User: The target is a bAvd-like domain-containing protein from Halanaerobium, possibly just one domain of it.

Target sequence: MVWFFPIVDNFPKYEKFVLCTQIKNSILDISKIIIEANKTRGSKVRFLHRVDVRLEQLRMLIRFAHERHYLNHSKYENVSKKVDEIGRMLGGWIKSCD

Starting minibinder, 81 residues: QTRFARLLLELFYAFSDEEREFFNFKDFVEDVVEEIEEEDGEDAEDEEDIEEEVEEFRKEAKEAYKRQKRELKEVEKELLQ

Backbone model:
Amino acid sequence: MVWFFPIVDNFPKYEKFVLCTQIKNSILDISKIIIEANKTRGSKVRFLHRVDVRLEQLRMLIRFAHERHYLNHSKYENVSKKVDEIGRMLGGWIKSCD
Amino acid sequence: QTRFARLLLELFYAFSDEEREFFNFKDFVEDVVEEIEEEDGEDAEDEEDIEEEVEEFRKEAKEAYKRQKRELKEVEKELLQ
């Protein structure tokens, strides 16, 4: 893994950069799974469950960024509301595939 | 779903500052470089190692930025059409 550094406590700006990059990449990875689902005829439910797993991983990264003080409370609240709305839409989408 | 895709991109932009990405990304990278140089610069024996560490970071940051920008364009094309 290119971004692994064992002494990140001494490099808070570096840690913030790496974490922000990981969060953005996670969002893009979710988006690419949706693109795959859209190009697949038939049931999409397996793709949507993969998104659900990735969404939980994204929540952990965002919470960690907040705990490290890289996101202030207002921004953390704003992005958390967006993730929650995405999760609710995903849940409904998965149910529609039954 | 178009709304689902919009929310994903809004979330991405919350972490990217897309309107100011060029200036913010450059400043962000330079803030990290300053941090590396400040934390590692106390020992004269390590000056070559610091330059290599800074160069490696700049290279990796540039590649990450280029990949994200390329992938973002693809996502916007495929999900918002």

What is the site like?

Expert: It is mostly helical, with hydrophobic patches among charged side chains. Binder helix 1 lies against target Ile27, Val79 and Ile86, helix 2 meets target Phe11 to Phe17, and helix 3 runs past target Asn25, Leu28 and Ile35. All structures and binding changes here are computed by a predictive model, not measured.

User: What do binder substitutions p.Phe4Pro, p.Val32Ile, p.Glu35Gln and p.Glu78Ala do?

Expert: They are predicted to be neutral, so the start remains the running best. In helix 1, Pro4 keeps target Met89 but loses Ile34, Ile86 and Leu90. Gln35 loses hydrogen bonds to the target backbone, and Ala78 a salt bridge to target Lys39. The pose shifts, and new contacts, including Ile32 against target Phe17, may compensate.

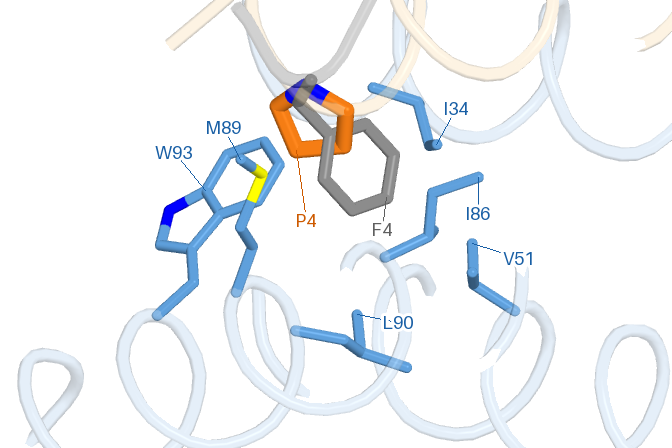
Binder p.Phe4Pro near target Ile34, Ile86 and Met89, with the old side chain gray, the new one orange and target residues blue. Only one of the repeated predictions is pictured each time, with dashes for its possible hydrogen bonds; the text counts only contacts that most of the models share.

User: And p.Val32Thr with p.Leu72Tyr?

Expert: Predicted affinity is lower. In helix 2, Thr32 keeps target Tyr14 but loses Lys13, while Tyr72 touches target Leu28 as leucine did. Both add hydroxyls, which may be costly to bury.

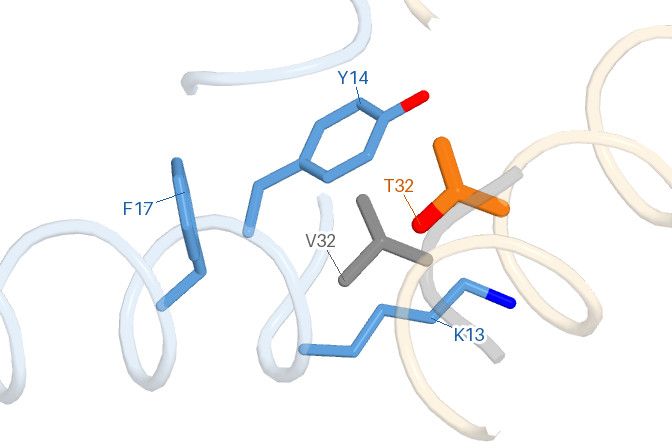
Binder p.Val32Thr beside target Lys13, Tyr14 and Phe17.

User: What about p.Phe4Asp, p.Glu39Leu, p.Phe57Trp and p.Ala61Met?

Expert: This trial scores far below the running best. Asp4 retains only target Met89, and Leu39 trades target Phe11 for Ile7. In helix 3, Trp57 loses target Phe17 and Met61 only grazes it. Proline shed the same contacts at position 4 in a neutral trial, so aspartate's charge or the disturbed helix 3 packing seems a likelier cause.

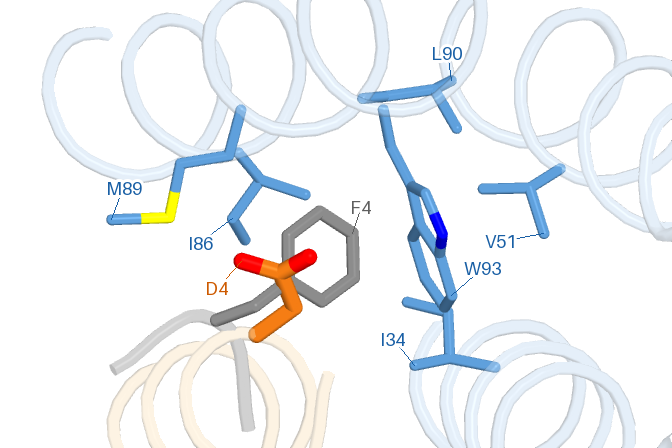
Binder p.Phe4Asp near target Ile34, Ile86 and Met89.

User: How do p.Glu10Trp, p.Leu11Met, p.Val32Leu and p.Glu35Trp fare?

Expert: They are predicted to be strongly deleterious. Trp10 cannot keep the salt bridge to target Lys82, and Met11 loses target Ile27. Leu32 and Trp35 both let go of target Lys13 and Tyr14, suggesting that the larger side chains fit poorly together.

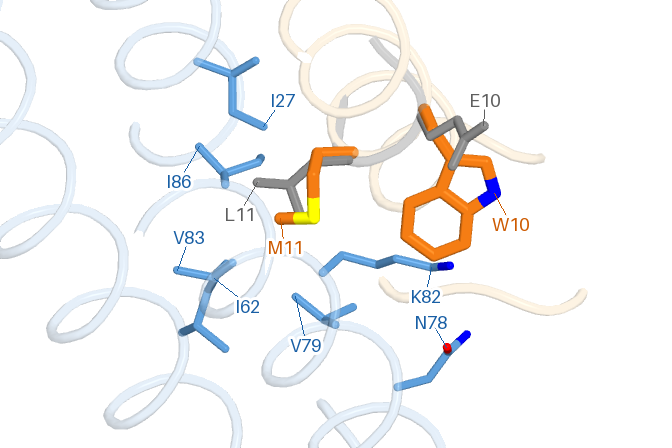
Binder p.Leu11Met and p.Glu10Trp with target Ile27, Val79 and Lys82.

User: What happens with p.Glu35Ala and p.Glu71Lys?

Expert: The pair comes out behind in the prediction. Lys71 turns a like-charge approach to target Asp29 into a salt bridge, but gives up the bridge to target Lys32. Ala35 keeps only target Phe11 and has no side-chain group to bond with the backbone of target Lys13 and Tyr14. Either change could contribute.

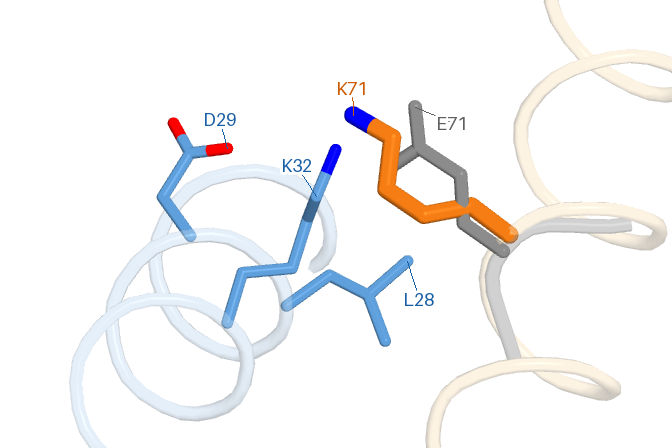
Binder p.Glu71Lys beside target Leu28, Asp29 and Lys32.

User: And p.Leu11Glu with p.Phe15Arg?

Expert: Predicted affinity is much lower. Binder Leu11 and Phe15 cover a hydrophobic patch that includes target Ile23, Ile27, Val79 and Val83. Glu11 reaches only target Val79 and Lys82, Arg15 finds no lasting partner, and the pose shifts. The patch probably cannot repay the cost of stripping water from charged groups.

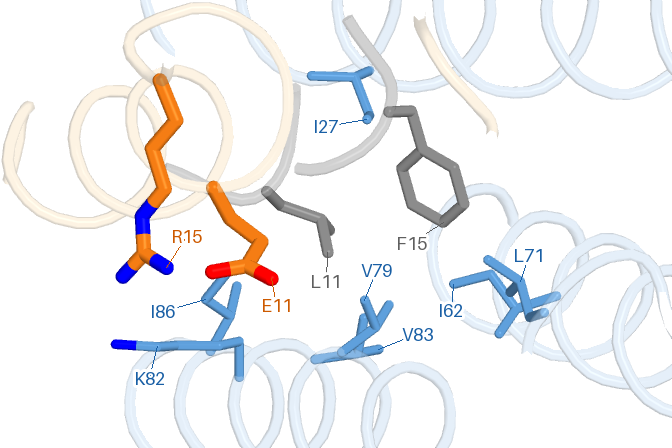
Binder p.Leu11Glu and p.Phe15Arg with target Ile27, Val79 and Val83.

User: What of p.Glu35Gln and p.Val75Asn?

Expert: They are predicted to weaken binding. Gln35 bonds to the target backbone at Asn10 instead of Lys13 and Tyr14. Where valine simply touched target Ser31, Asn75 hydrogen-bonds to it and to the target Leu28 backbone. Such bonds may merely replace those made with water.

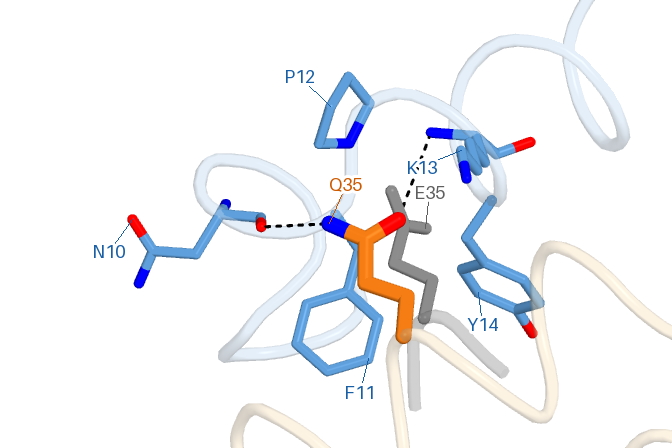
Binder p.Glu35Gln near target Asn10, Phe11 and Lys13.

User: How about p.Phe22Glu and p.Glu39Ile?

Expert: Predicted affinity is higher, and this becomes the running best. Loop position 22 has no stable target contact before or after, and Ile39 loses glutamate's contact with target Phe11. Binder Phe28 gains target Trp3, Tyr14 and Val18, so the benefit may be indirect; the substituted residues' own contacts don't explain it.

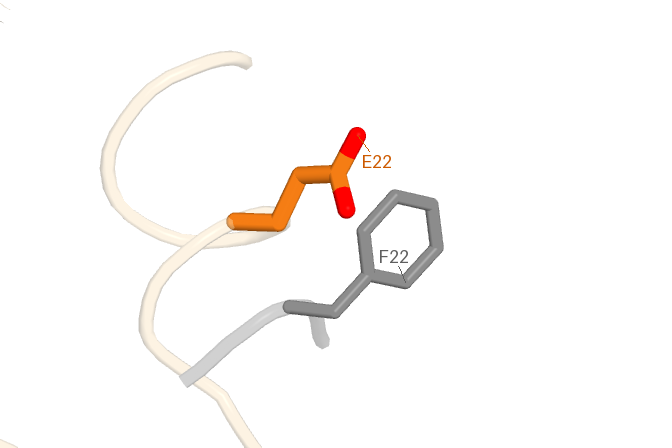
Binder p.Phe22Glu, with no target residue near enough to draw.

User: What do p.Leu11Arg and p.Phe28Tyr do?

Expert: They come out far behind in the prediction. The binder takes a different pose, with Arg11 leaving target Ile27, Val79 and Val83 and pairing with target Glu85. Tyr28 keeps target Phe17 and adds Lys16 but loses its other partners. Charge again appears ill suited to Leu11's patch.

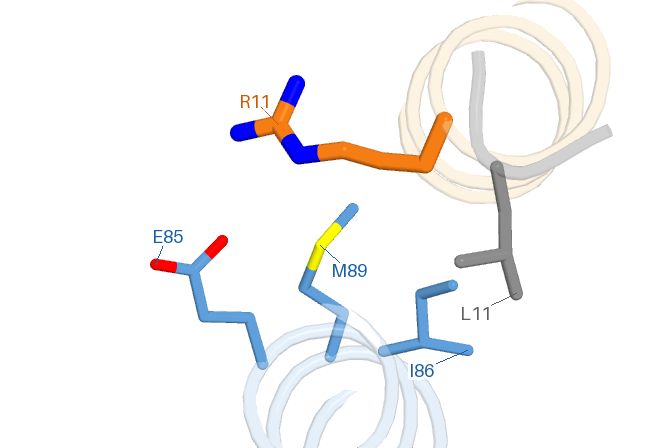
Binder p.Leu11Arg near target Glu85, Ile86 and Met89, with the old binder laid onto the new pose.

User: And p.Phe15Val with p.Glu35Asp?

Expert: This variant scores below the running best. Val15 stays hydrophobic but no longer reaches target Ile62 or Leu71, and Asp35 only brushes target Phe11 and its neighbours. Both side chains are shorter, so lost reach is a plausible cause.

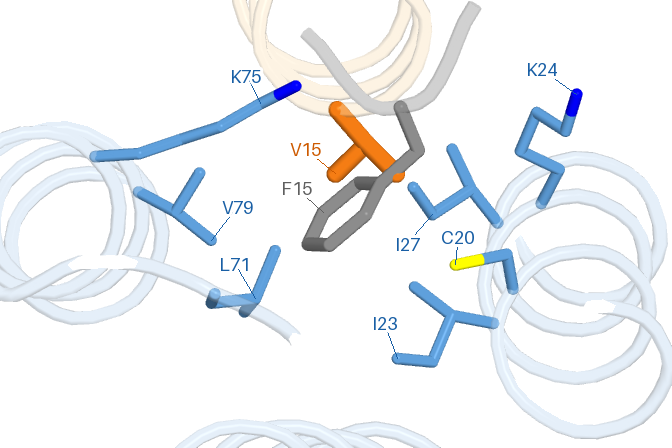
Binder p.Phe15Val among target Ile23, Leu71 and Val79.

User: What about p.Gln1Thr, p.Glu10Leu, p.Phe15Trp and p.Leu72Phe?

Expert: They are predicted to weaken binding greatly. Thr1 hardly reaches target Trp93, Leu10 loses the salt bridge to target Lys82, and Phe72 keeps target Leu28. Trp15 exchanges target Ile62 for Cys20. Its larger ring may fit less well, but these modest changes don't clearly explain so large a drop.

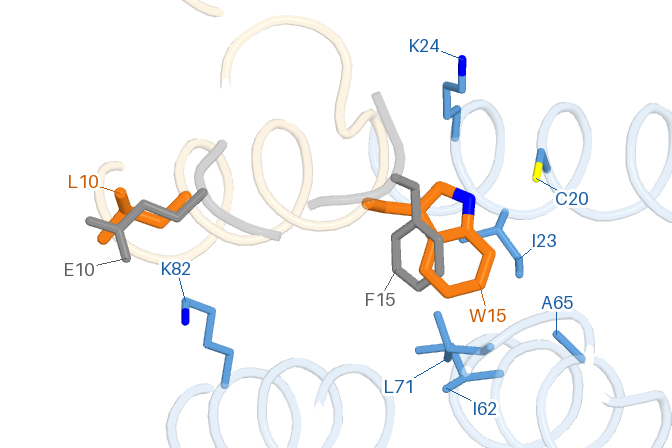
Binder p.Phe15Trp and p.Glu10Leu with target Cys20, Ile62 and Lys82.

User: How do p.Gln1Ser, p.Phe4Met, p.Phe28Leu and p.Ala64Glu fare?

Expert: The set is predicted to be beneficial, and all four join the running best. Ser1 gives up target Trp93, which flexible Met4 picks up in place of target Leu90. Leu28 moves from the target's aromatic residues to its Lys16 and Cys20. In helix 3, Glu64 keeps target Trp3, reaches Thr21 and hydrogen-bonds to Asn25, which alanine's methyl cannot do. No single substitution can be credited.

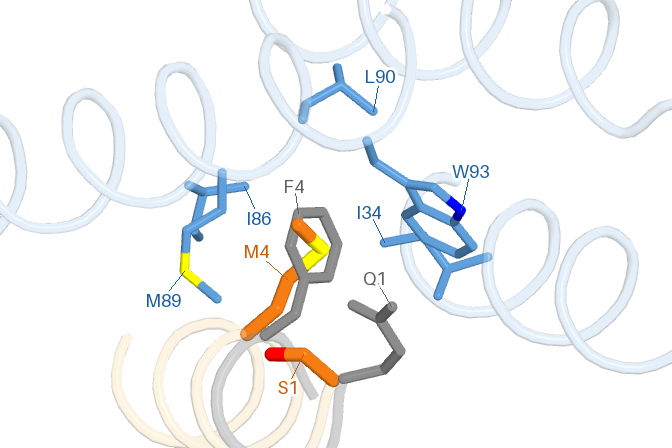
Binder p.Phe4Met and p.Gln1Ser near target Ile34, Met89 and Trp93.

User: What happens with p.Glu10Leu and p.Glu60Trp?

Expert: Predicted affinity is about unchanged, so neither is kept. Leu10 touches target Lys82 without a salt bridge, and Trp60 moves from target Trp3 to Phe17. The bridge seems dispensable, unless new packing offsets its loss.

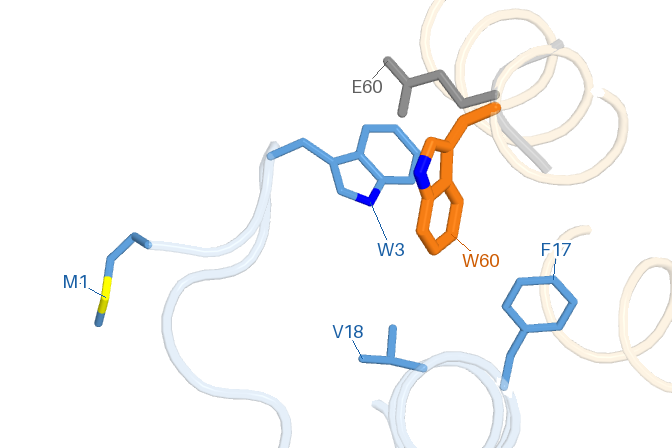
Binder p.Glu60Trp beside target Trp3 and Phe17.

User: And p.Arg3Met, p.Glu10Gln, p.Leu11Ile and p.Glu71His?

Expert: This trial scores far below the running best. Binder positions 3, 10 and 71 lose their salt bridges to target Glu85, Lys82 and Lys32, respectively. Ile11 leaves leucine's partners for target Ile86. The removed charges, isoleucine's different branching, or both may be responsible.

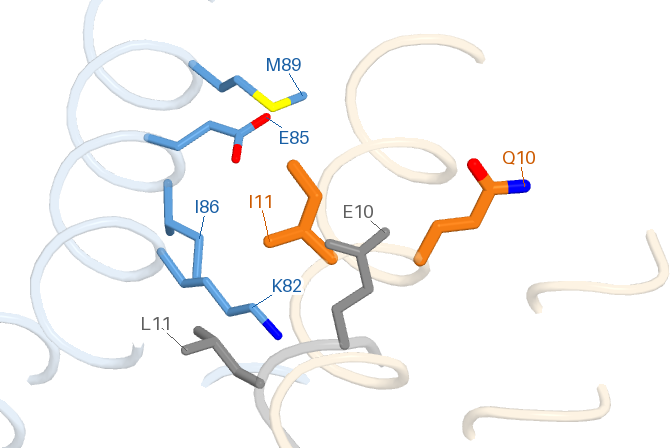
Binder p.Leu11Ile and p.Glu10Gln near target Lys82 and Ile86, with the old binder laid onto the new pose.

User: What of p.Asp17Glu and p.Glu18Ile?

Expert: They are predicted to be deleterious. Neither original loop residue holds the target steadily, whereas Ile18 meets target Leu71 and Lys75. However, binder Arg3 loses its bridge to target Glu85 and helix 1 contacts rearrange, which may outweigh that gain.

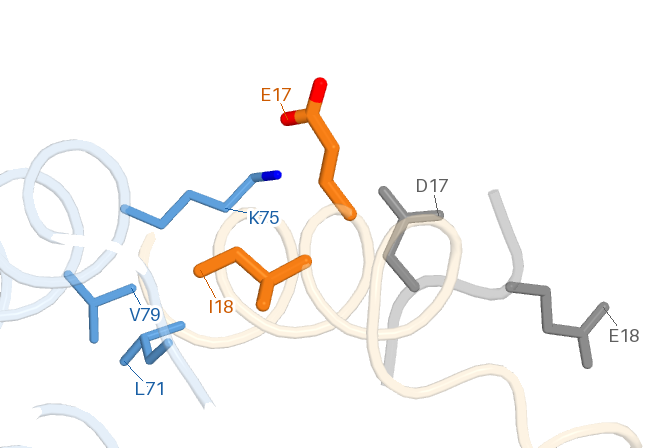
Binder p.Glu18Ile and p.Asp17Glu near target Leu71 and Lys75, with the old binder laid onto the new pose.

User: How about p.Lys66Glu and p.Val75Ile?

Expert: They come out level in the prediction and are not carried forward. The charge reversal at position 66 involves no stable target contact. Ile75 keeps target Ser31, Lys32 and Ile35 and adds Leu28, so the extra carbon appears to fit without an evident benefit.

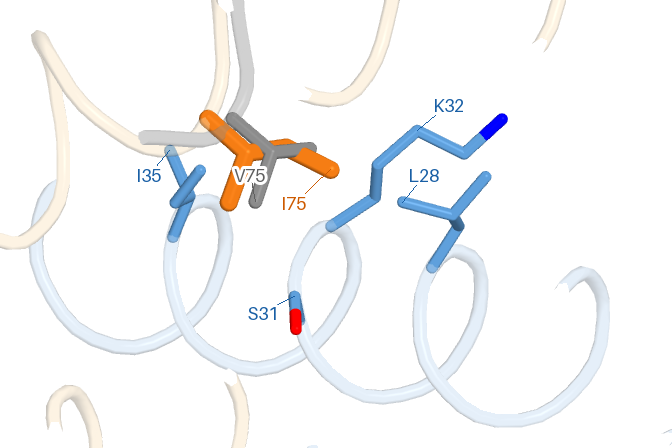
Binder p.Val75Ile among target Leu28, Ser31, Lys32 and Ile35.

User: What do p.Phe15Arg, p.Glu22Gln, p.Phe57Ile and p.Leu79Tyr do?

Expert: Predicted affinity is far lower. The binder cannot be placed reliably, so its new contacts are unknown. In the running best, Phe15 covers hydrophobic residues, Glu22 now pairs with target Lys75, Phe57 meets target Tyr14 and Phe17, and Leu79 touches target Ile35. Charge at position 15 is one reasonable suspect.

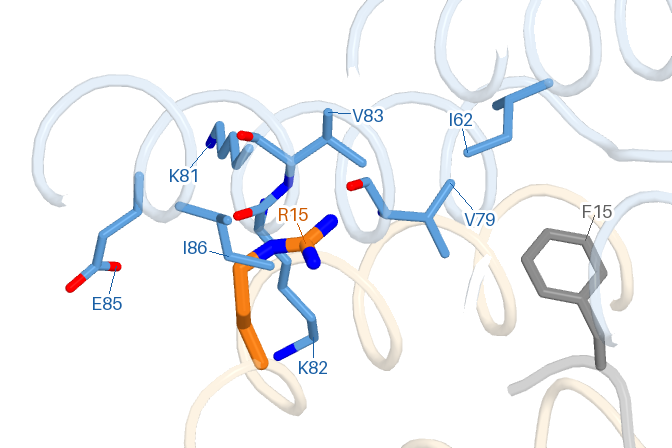
Binder p.Phe15Arg near target Ile62, Val79 and Val83, with the variant laid onto the earlier design's pose.

User: And p.Tyr13Glu with p.Glu78Tyr?

Expert: The pair is predicted to be neutral, leaving the running best in place. Position 13 has no regular partner either way. Tyr78 keeps target Ile35 but loses the bridge to target Lys39, as alanine did, suggesting that this bridge matters little.

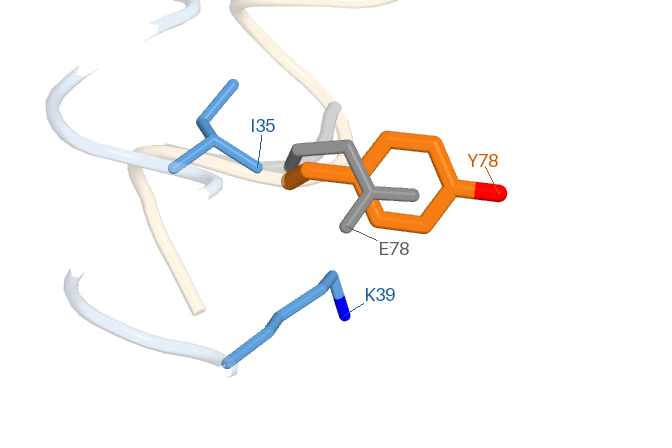
Binder p.Glu78Tyr beside target Ile35 and Lys39.

User: What about p.Leu8Phe and p.Gln68Arg?

Expert: They come out far behind in the prediction. Phe8 extends from target Ile86 to Ile27, Ile30 and Ile34. But Arg68 loses glutamine's hydrogen bonds to target Lys24, Asn25 and the Thr21 backbone, and puts positive charge beside that lysine. This may outweigh the added packing, though Phe8 could also crowd the interface.

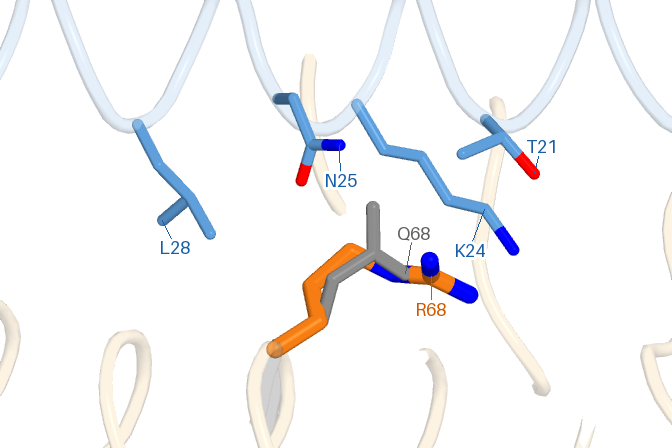
Binder p.Gln68Arg among target Thr21, Lys24, Asn25 and Leu28.

User: Which design is best overall?

Expert: The one carrying p.Gln1Ser, p.Phe4Met, p.Phe22Glu, p.Phe28Leu, p.Glu39Ile and p.Ala64Glu. It scores far above the start, with a confidently predicted interface.

Its sequence: STRMARLLLELFYAFSDEEREEFNFKDLVEDVVEEIEEIDGEDAEDEEDIEEEVEEFRKEAKEEYKRQKRELKEVEKELLQ

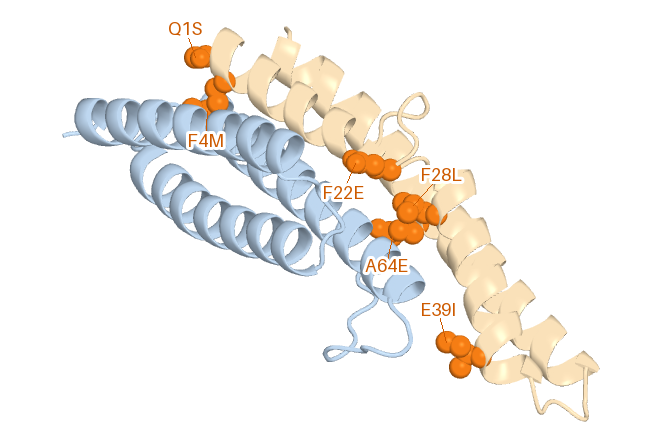
The final complex, with the target pale blue, the binder pale orange and side chains that differ from the start as orange spheres.

User: What does this target want from a binder?

Expert: Every trial combines substitutions, so preferences at single positions are inferences. The predictions favor a hydrophobic face on helix 1, with Leu11 and Phe15 covering target Ile23, Ile27, Leu71, Val79 and Val83. Every variant altering either falls behind, even with another hydrophobic residue. Methionine suits position 4, beside target Met89 and Trp93.

On helix 3, they favor hydrogen bonding from Gln68 and Glu64 around target Asn25, flanked by nonpolar packing: Phe57 against target Tyr14 and Phe17, Leu72 against target Leu28, and valine or isoleucine at 75. On helix 2, they lean toward a branched hydrophobic residue at 32 and glutamate at 35, near target Lys13 and Tyr14, although glutamine at 35 appears in one neutral trial. Binder positions 13, 66 and 78 look permissive.

The predictions argue against charge at binder positions 11 and 15, aspartate at 4, arginine at 68, and removing several salt bridges at once. They also give no assurance that added contacts help when existing ones are lost.